How does an antibody grip a surface where acidic side chains surround a small oily patch, next to a glycine-rich loop that offers little but backbone? That is the problem posed by this site on the nucleoid-associated protein Cag_1190 from Chlorobium chlorochromatii.

Target sequence: MAMPNLGDMMKQIQQAGEKMQEVQKQLERLVAHGEAGGGMVKATVSGKQKLLSLAIDPEIMDDYEMVQDLVVAAVNSALDASLKLAQDEIGKVTGGMMNPTELLKNLNLGQ

Starting antibody Fv: VH: QVQLVQSGAEVKKPGASVKVSCKASGYTFTDYFIHWVRQAPGQGLEWMGYIRPKSGTKKYNEKFKGKATMTSDTSASTAYMELSSLRSDDTAVYYCARTNIGSFYFDYWGQGTTVTVSS VL: DIVMTQSPSTLSASVGDRVTITCKASQSVESALAWYQQKPGKAPKLLISDASTLQSGVPSRFSGSGSGTEFTLTISSLQPDDFATYFCQQSVGFPLTFGQGTKLEIK

Backbone model:
């Protein structure tokens, strides 16, 4: 039984590693936004799904339960947008050679 | 089925007040905002404000502060709007409409309540 | 306040026509724009959210496009049921504001 050429296997591994590194660099540069309450809470996350900032309208600060509900909704909206941006970026960088969902799962994203 | 059913038409004299009700059914009332939107005869739509039934928190369009008072009764799944010191230019159809806690697009509307103010 | 301006104010068209209604915002509303249809004596009906997202139960002949300050609602092949008044609405800032409306009439 003929095995793939060892040189071809090493080349594929190296190419995958380079693409993975490129993906990580690009994801760190992406920013996604989410909002809730018609913009009373706005969240910003990175392409690696790190929460970067929150902006909360001072008008709602006396309703702490509303603040909590809107923050959760805004952050979740931003995380959903970040996942979509990451999936799109993986498609661009890999030219469609890698499954975006599997790659994000291996990078511990999209959970 | 999601429904917002409003109280019936009202005819009032200047200086009176009116309280319009908006009864919600077919969804969890406290999960959504209730907004009020005005449409004067032959005119477009004006946003008046919202109430959050879960907490009673409100936001008024500045134009309607002091004119409109929004309340809700979560046990009755009903929102209310009271208009005070009525004038002839308060004559309009008043709608309630809901939004989720995310983006403020009005996915369901009440049928509208016509308030007519005449001498 | 963010002023929403629709054009034209009235549009006359025939069944089968392609029609386009424009909504212009006085400042960027990003993609936070909705379109509504209102028939006489009825409440408005949400057609499109987020500039281009068609609502469930809305016929596919309706479409929306645009971002920032200019948006369009397009009806690809006008049907008798489509003669109504159409409103745009921004949801990026308070007070929430609507366009003045576009009345679509039978020619």
């Amino acid at each position: 039984m003929a095995m793939p050429n060892l040189g071809d296997m090493m080349k594929q591994i190296q190419q995958a590693g380079e693409k993975m590194q490129e993906v990580q660099k690009q994801l760190e540069r992406l920013v996604a936004h989410g909002e809730a309450g018609g913009g009373m809470v706005k969240a910003t996350v990175s392409g690696k799904q790190k929460l970067l900032s929150l902006a909360i309208d001072p008008e709602i600060m006396d309703d702490y339960e509303m603040v909590q509900d809107l923050v959760v909704a805004a952050v979740n909206s931003a995380l959903d947008a970040s996942l979509k941006l990451a999936q799109d970026e993986i498609g661009k960088v890999t030219g469609g050679m890698m499954n975006p969902t599997e790659l994000l799962k291996n990078l511990n994203l999209g959970q | 089925q999601v429904q917002l059913v409003q109280s019936g038409a009202e005819v009032k004299k200047p200086g009176a007040s009116v309280k319009v009700s908006c009864k919600a059914s077919g969804y969890t009332f406290t999960d959504y905002f209730i907004h009020w939107v005005r449409q004067a005869p032959g005119q477009g739509l004006e946003w008046m404000g919202y109430i959050r039934p879960k907490s009673g928190t409100k936001k008024y369009n500045e134009k309607f502060k002091g004119k409109a008072t929004m309340t809700s009764d979560t046990s009755a799944s009903t929102a209310y709007m009271e208009l005070s010191s009525l004038r002839s230019d308060d004559t309009a159809v008043y709608y309630c409409a809901r939004t989720n806690i995310g983006s403020f697009y009005f996915d369901y509307w009440g049928q509208g309540t016509t308030v007519t103010v005449s001498s | 306040d963010i002023v929403m301006t629709q054009s034209p104010s009235t549009l006359s068209a025939s069944v089968g026509d392609r029609v386009t209604i424009t909504c212009k915002a006085s400042q960027s509303v990003e993609s936070a724009l909705a379109w509504y249809q209102q028939k006489p004596g009825k409440a408005p009906k949400l057609l499109i959210s987020d500039a281009s997202t068609l609502q469930s139960g809305v016929p596919s002949r309706f479409s929306g496009s645009g971002s920032g300050t200019e948006f369009t609602l397009t009806i690809s092949s006008l049907q008798p049921d489509d003669f109504a008044t159409y409103f745009c609405q921004q949801s990026v800032g308070f007070p929430l504001t609507f366009g003045q409306g576009t009345k679509l009439e039978i020619k």

All structures and binding effects here are computed, and none is an experimental result. Residues are numbered sequentially along each chain, without an antibody numbering scheme. Each mutant is compared with its parent, the best design so far.

What happens when heavy-chain T57L joins light-chain E30L and F94M? Predicted binding is improved, and this mutant becomes the parent. Heavy-chain L57, in CDR-H2, gives up threonine's hydrogen bond to target D63 but stays against target M66. Light-chain L30, in CDR-L1, reaches target H33, where glutamate had no steady partner. Light-chain M94, in CDR-L3, keeps target M40 and releases G38. Removing a negative charge near an acidic surface may help, though no swap can be credited alone.

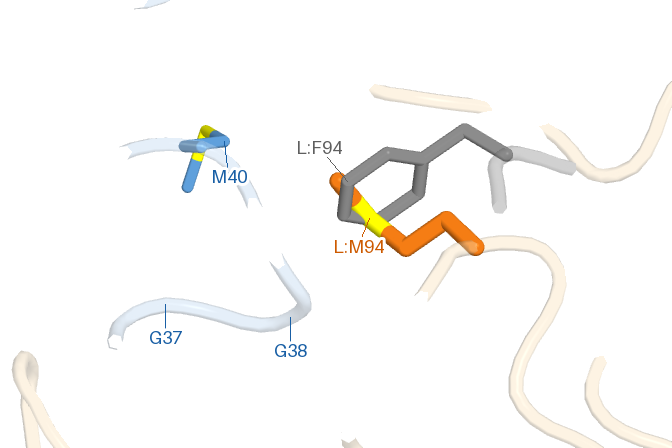
Light-chain F94M beside target G37, G38 and M40, with the old side chain gray, the new one orange and target residues blue. The close-ups each come from a single predicted structure, whose polar contacts are dashed; some don't hold up in repeat predictions, and the text doesn't count them.

How do heavy-chain F104Q and light-chain A32K fare? They leave predicted binding unchanged, so the parent stays. The lysine forms a salt bridge and a backbone-directed hydrogen bond with target E35, which alanine only grazed. In CDR-H3, however, glutamine touches just target G37, where phenylalanine also covered G38 and M40. Gain and loss may cancel.

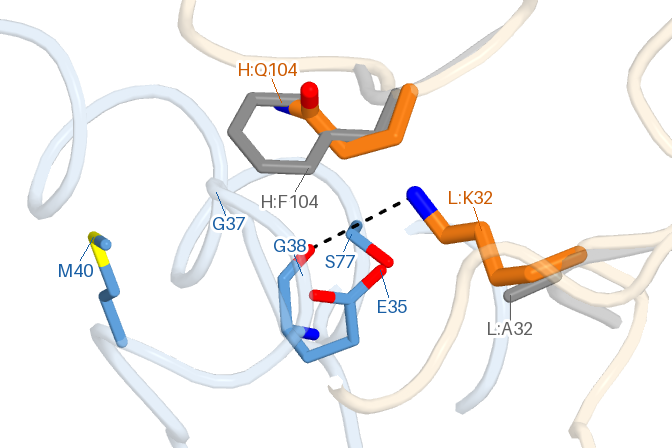
Heavy-chain F104Q and light-chain A32K with target E35, G37, G38 and M40.

What about light-chain V92K and M94Y, both in CDR-L3? By the model, this mutant is far less likely to bind, and it is dropped. In the parent, the valine rests on target E35 and bonds to G39 through its backbone, while the methionine meets target M40. The mutant cannot be placed reliably, so its contacts offer no explanation.

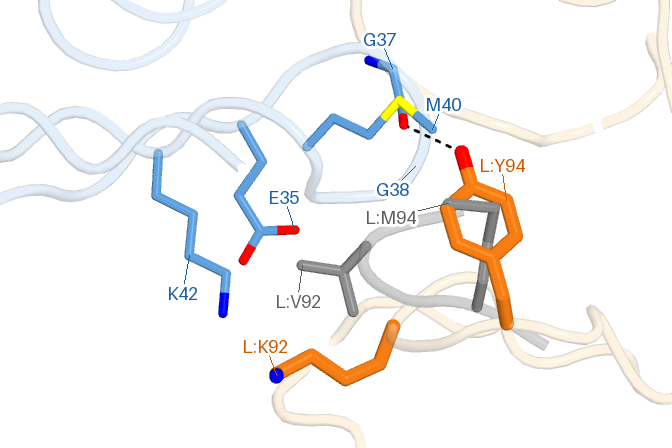
Light-chain V92K and M94Y with target E35, G38, M40 and K42.

What do two serines, heavy-chain T99S and light-chain V92S, do? They are expected to reduce affinity, and the parent is retained. Heavy-chain position 99 has no steady target contact either way. Light-chain S92 keeps the backbone bond to target G39 but loses valine's contact with E35. Elsewhere, contacts with target H33, G38 and L70 lapse as others form, leaving the cause uncertain.

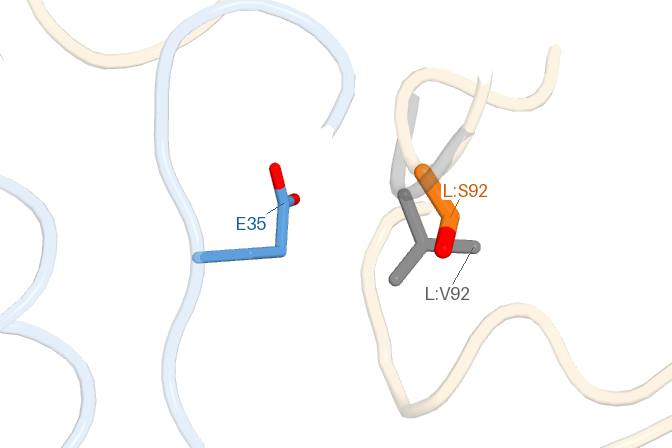
Light-chain V92S beside target E35.

And if light-chain V92S comes with heavy-chain G102E instead? Predicted binding is slightly improved, and both swaps carry forward. Heavy-chain E102, in CDR-H3, preserves glycine's backbone bond to target G37 and adds contact with A73. This time the serine hydrogen-bonds to target E35, replacing valine's contacts with E35 and G39. The same swap can evidently sit differently in different company.

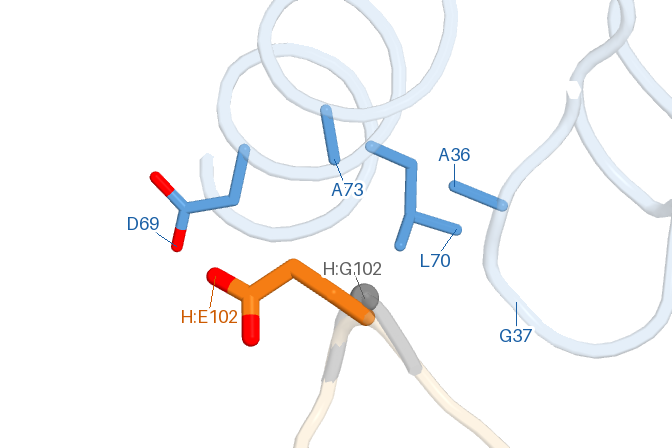
Heavy-chain G102E near target G37, D69, L70 and A73.

Does pairing heavy-chain F104L with light-chain S91T matter? Modelled binding is about the same, and neither is kept. Leucine covers target G37 and G38 but misses M40, which the ring reached. Threonine, like serine, only brushes target E35, G38 and G39. Heavy-chain F33 picks up target M40, perhaps compensating.

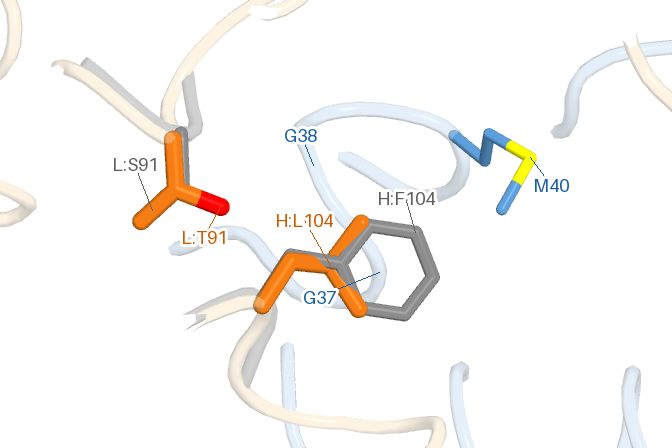
Heavy-chain F104L and light-chain S91T with target G37, G38 and M40.

What follows from heavy-chain K58T and T99S with light-chain M94F? Predicted affinity holds level, so the parent stands. The restored phenylalanine adds target G38 to its M40 contact. Heavy-chain T58 now just skims target E59, and heavy-chain position 99 still lacks a partner. Meanwhile heavy-chain L57 leaves target I60 and M66, possibly offsetting any gain.

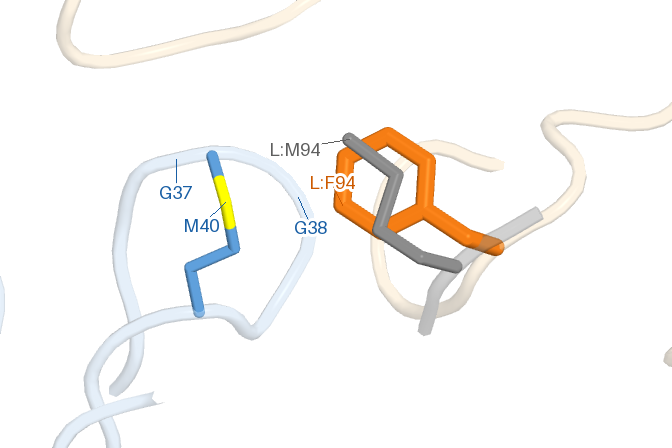
Light-chain M94F beside target G37, G38 and M40.

How does the site take the larger side chains of light-chain L30Y and G93I? Predicted binding is unchanged, and the swaps are set aside. Tyrosine retains target H33 but loses leucine's contact with E35. Isoleucine gives up glycine's backbone bond to target G38 and only grazes G38 and K42. The extra bulk buys no closer fit at either position.

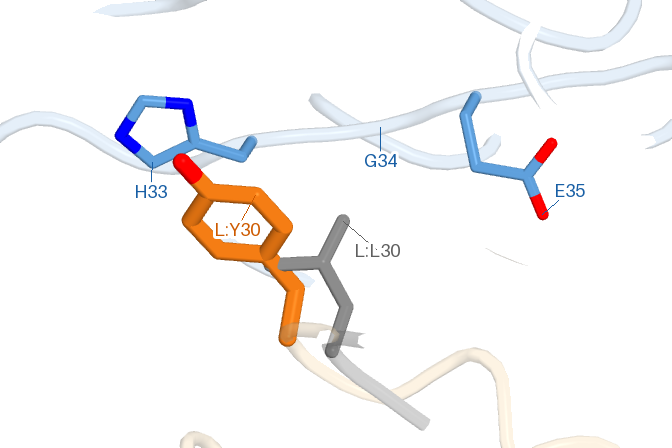
Light-chain L30Y with target H33, G34 and E35.

What comes of heavy-chain I101V with light-chain A32S? The pair is expected to enhance affinity and gives the new parent. Light-chain S32 hydrogen-bonds to target E35, which alanine scarcely reached. Heavy-chain V101 loses isoleucine's contact with target L70 and sits only lightly against the surface. A hydroxyl donating to a carboxylate is a plausible source of the gain, but the swaps are not tested separately.

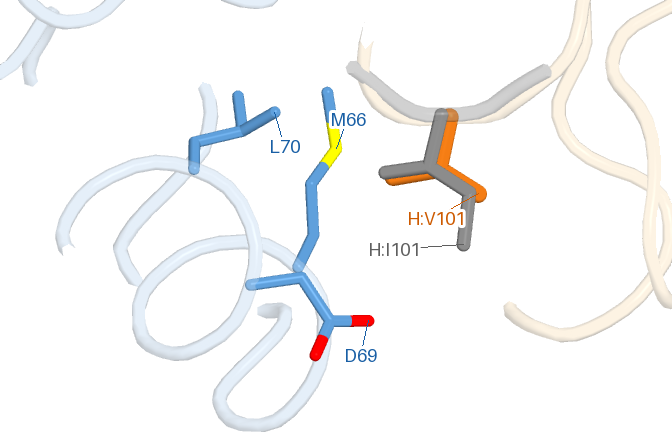
Heavy-chain I101V near target M66, D69 and L70.

Suppose one ring goes and another arrives, through heavy-chain Y50V and light-chain S92F? The model sees no real change in binding, and the parent remains. Valine loses tyrosine's contact with target M40, which heavy-chain F33 takes up. Phenylalanine trades serine's hydrogen bonds with target E35 and K42 for packing against both, plus a backbone bond to G39.

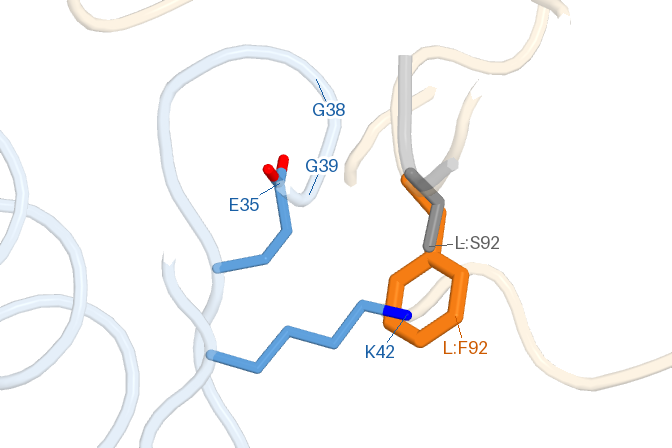
Light-chain S92F with target E35, G38, G39 and K42.

Where do heavy-chain K54N and F104Y, together with light-chain G93Y, lead? Predicted binding is greatly reduced, and the mutant is discarded. In the parent, the lysine pairs with target E65, the phenylalanine covers target G37, G38 and M40, and the glycine bonds to the backbone of target G38. Lost charge pairing or crowding at the loop could be responsible, but without a dependable structure for the mutant these are guesses.

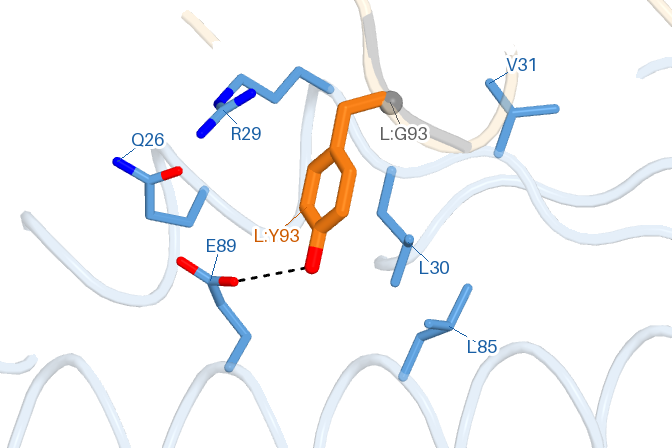
Light-chain G93Y, with the parent overlaid on the mutant's pose, near target Q26, R29, L30, V31, L85 and E89.

What is the effect of heavy-chain R52W and L57V plus light-chain L30Y? By the model, the mutant is less likely to bind, so it is not kept. Tryptophan stays on target M66 but cannot make arginine's salt bridge to D63. Valine exchanges target I60 for D63 while keeping M66, and tyrosine holds target H33 but loses G34 and E35. The missing salt bridge is a reasonable suspect, though it is not isolated.

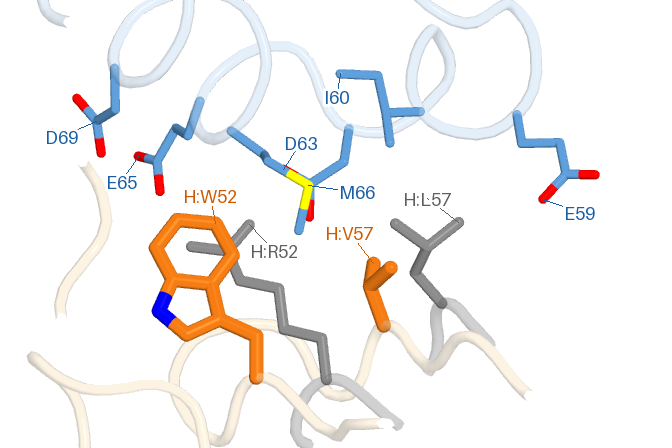
Heavy-chain R52W and L57V with target I60, D63, E65 and M66.

How about heavy-chain T99S with light-chain S91D? Expected affinity is essentially the same, and the parent continues. Aspartate hydrogen-bonds to the backbone of target G38, which serine hardly touched, while heavy-chain position 99 again makes no steady contact. Elsewhere, some packing against target M40 and M66 passes to other heavy-chain residues.

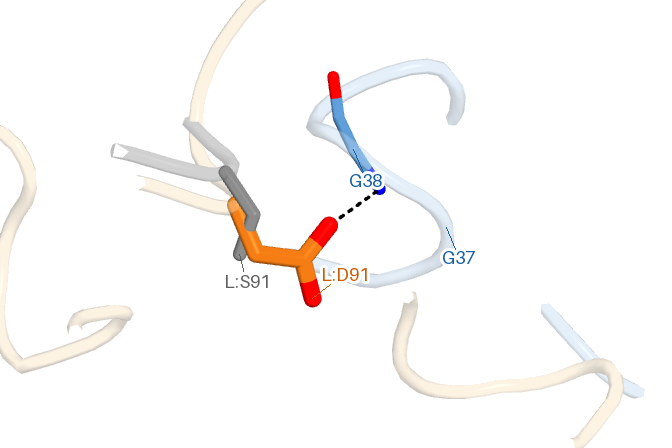
Light-chain S91D beside target G37 and G38.

What if heavy-chain N100T and E102K accompany light-chain S91E? Predicted binding is unchanged, and none is adopted. Heavy-chain position 100 has no steady partner before or after. The lysine keeps the bond to target G37 and the contact with A73, adding D69 and L70. Light-chain E91 hydrogen-bonds to the backbone of target G38 and G39, which serine only brushed. The contacts do not explain why these additions bring no gain.

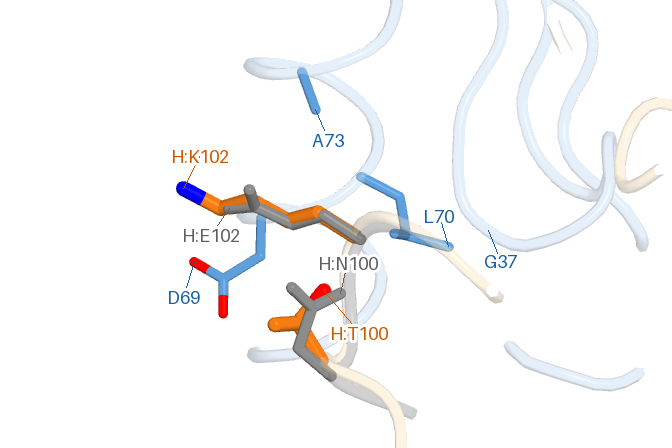
Heavy-chain E102K and N100T near target G37, D69, L70 and A73.

How does heavy-chain E102K behave alongside light-chain L30Y? Modelled binding stays level, and the parent is kept. Lysine makes the same contacts with target G37 and A73 as glutamate, suggesting that charge matters little here. Tyrosine again touches target H33 while giving up G34 and E35.

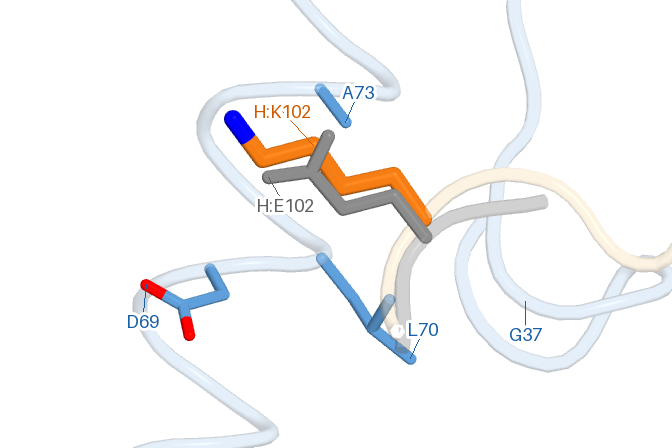
Heavy-chain E102K with target G37, D69, L70 and A73.

The best design therefore carries heavy-chain T57L, I101V and G102E with light-chain E30L, A32S, V92S and F94M. Its predicted binding is greatly improved over the start, with moderate confidence in the modelled interface.

Final design: VH: QVQLVQSGAEVKKPGASVKVSCKASGYTFTDYFIHWVRQAPGQGLEWMGYIRPKSGLKKYNEKFKGKATMTSDTSASTAYMELSSLRSDDTAVYYCARTNVESFYFDYWGQGTTVTVSS VL: DIVMTQSPSTLSASVGDRVTITCKASQSVLSSLAWYQQKPGKAPKLLISDASTLQSGVPSRFSGSGSGTEFTLTISSLQPDDFATYFCQQSSGMPLTFGQGTKLEIK

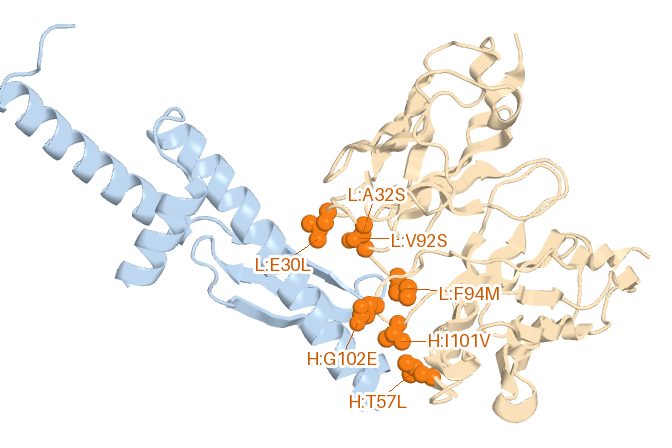
The whole final complex, with the target pale blue, the binder pale orange and side chains that differ from the start as orange spheres.

What does this target want, then? At its acidic edge, the predictions favor positive side chains in CDR-H2: heavy-chain R52, K54 and K59 pair with target D63, E65 and E59 respectively. They favor nonpolar or aromatic cover for target M40, I60 and M66, supplied by heavy-chain F33, Y50, L57 and F104 and light-chain M94. The glycine loop is held through backbone bonds from heavy-chain position 102, which tolerates either charge, and light-chain G93. Along the target strand from H33 to E35, the favored design uses light-chain L30 for packing and the small hydroxyls of light-chain S32 and S92 for hydrogen bonds.

The predictions disfavor the combinations that remove heavy-chain R52 or K54, and light-chain V92K with M94Y, although no single swap is shown to be at fault. They also give no reason to add bulk or contacts for their own sake.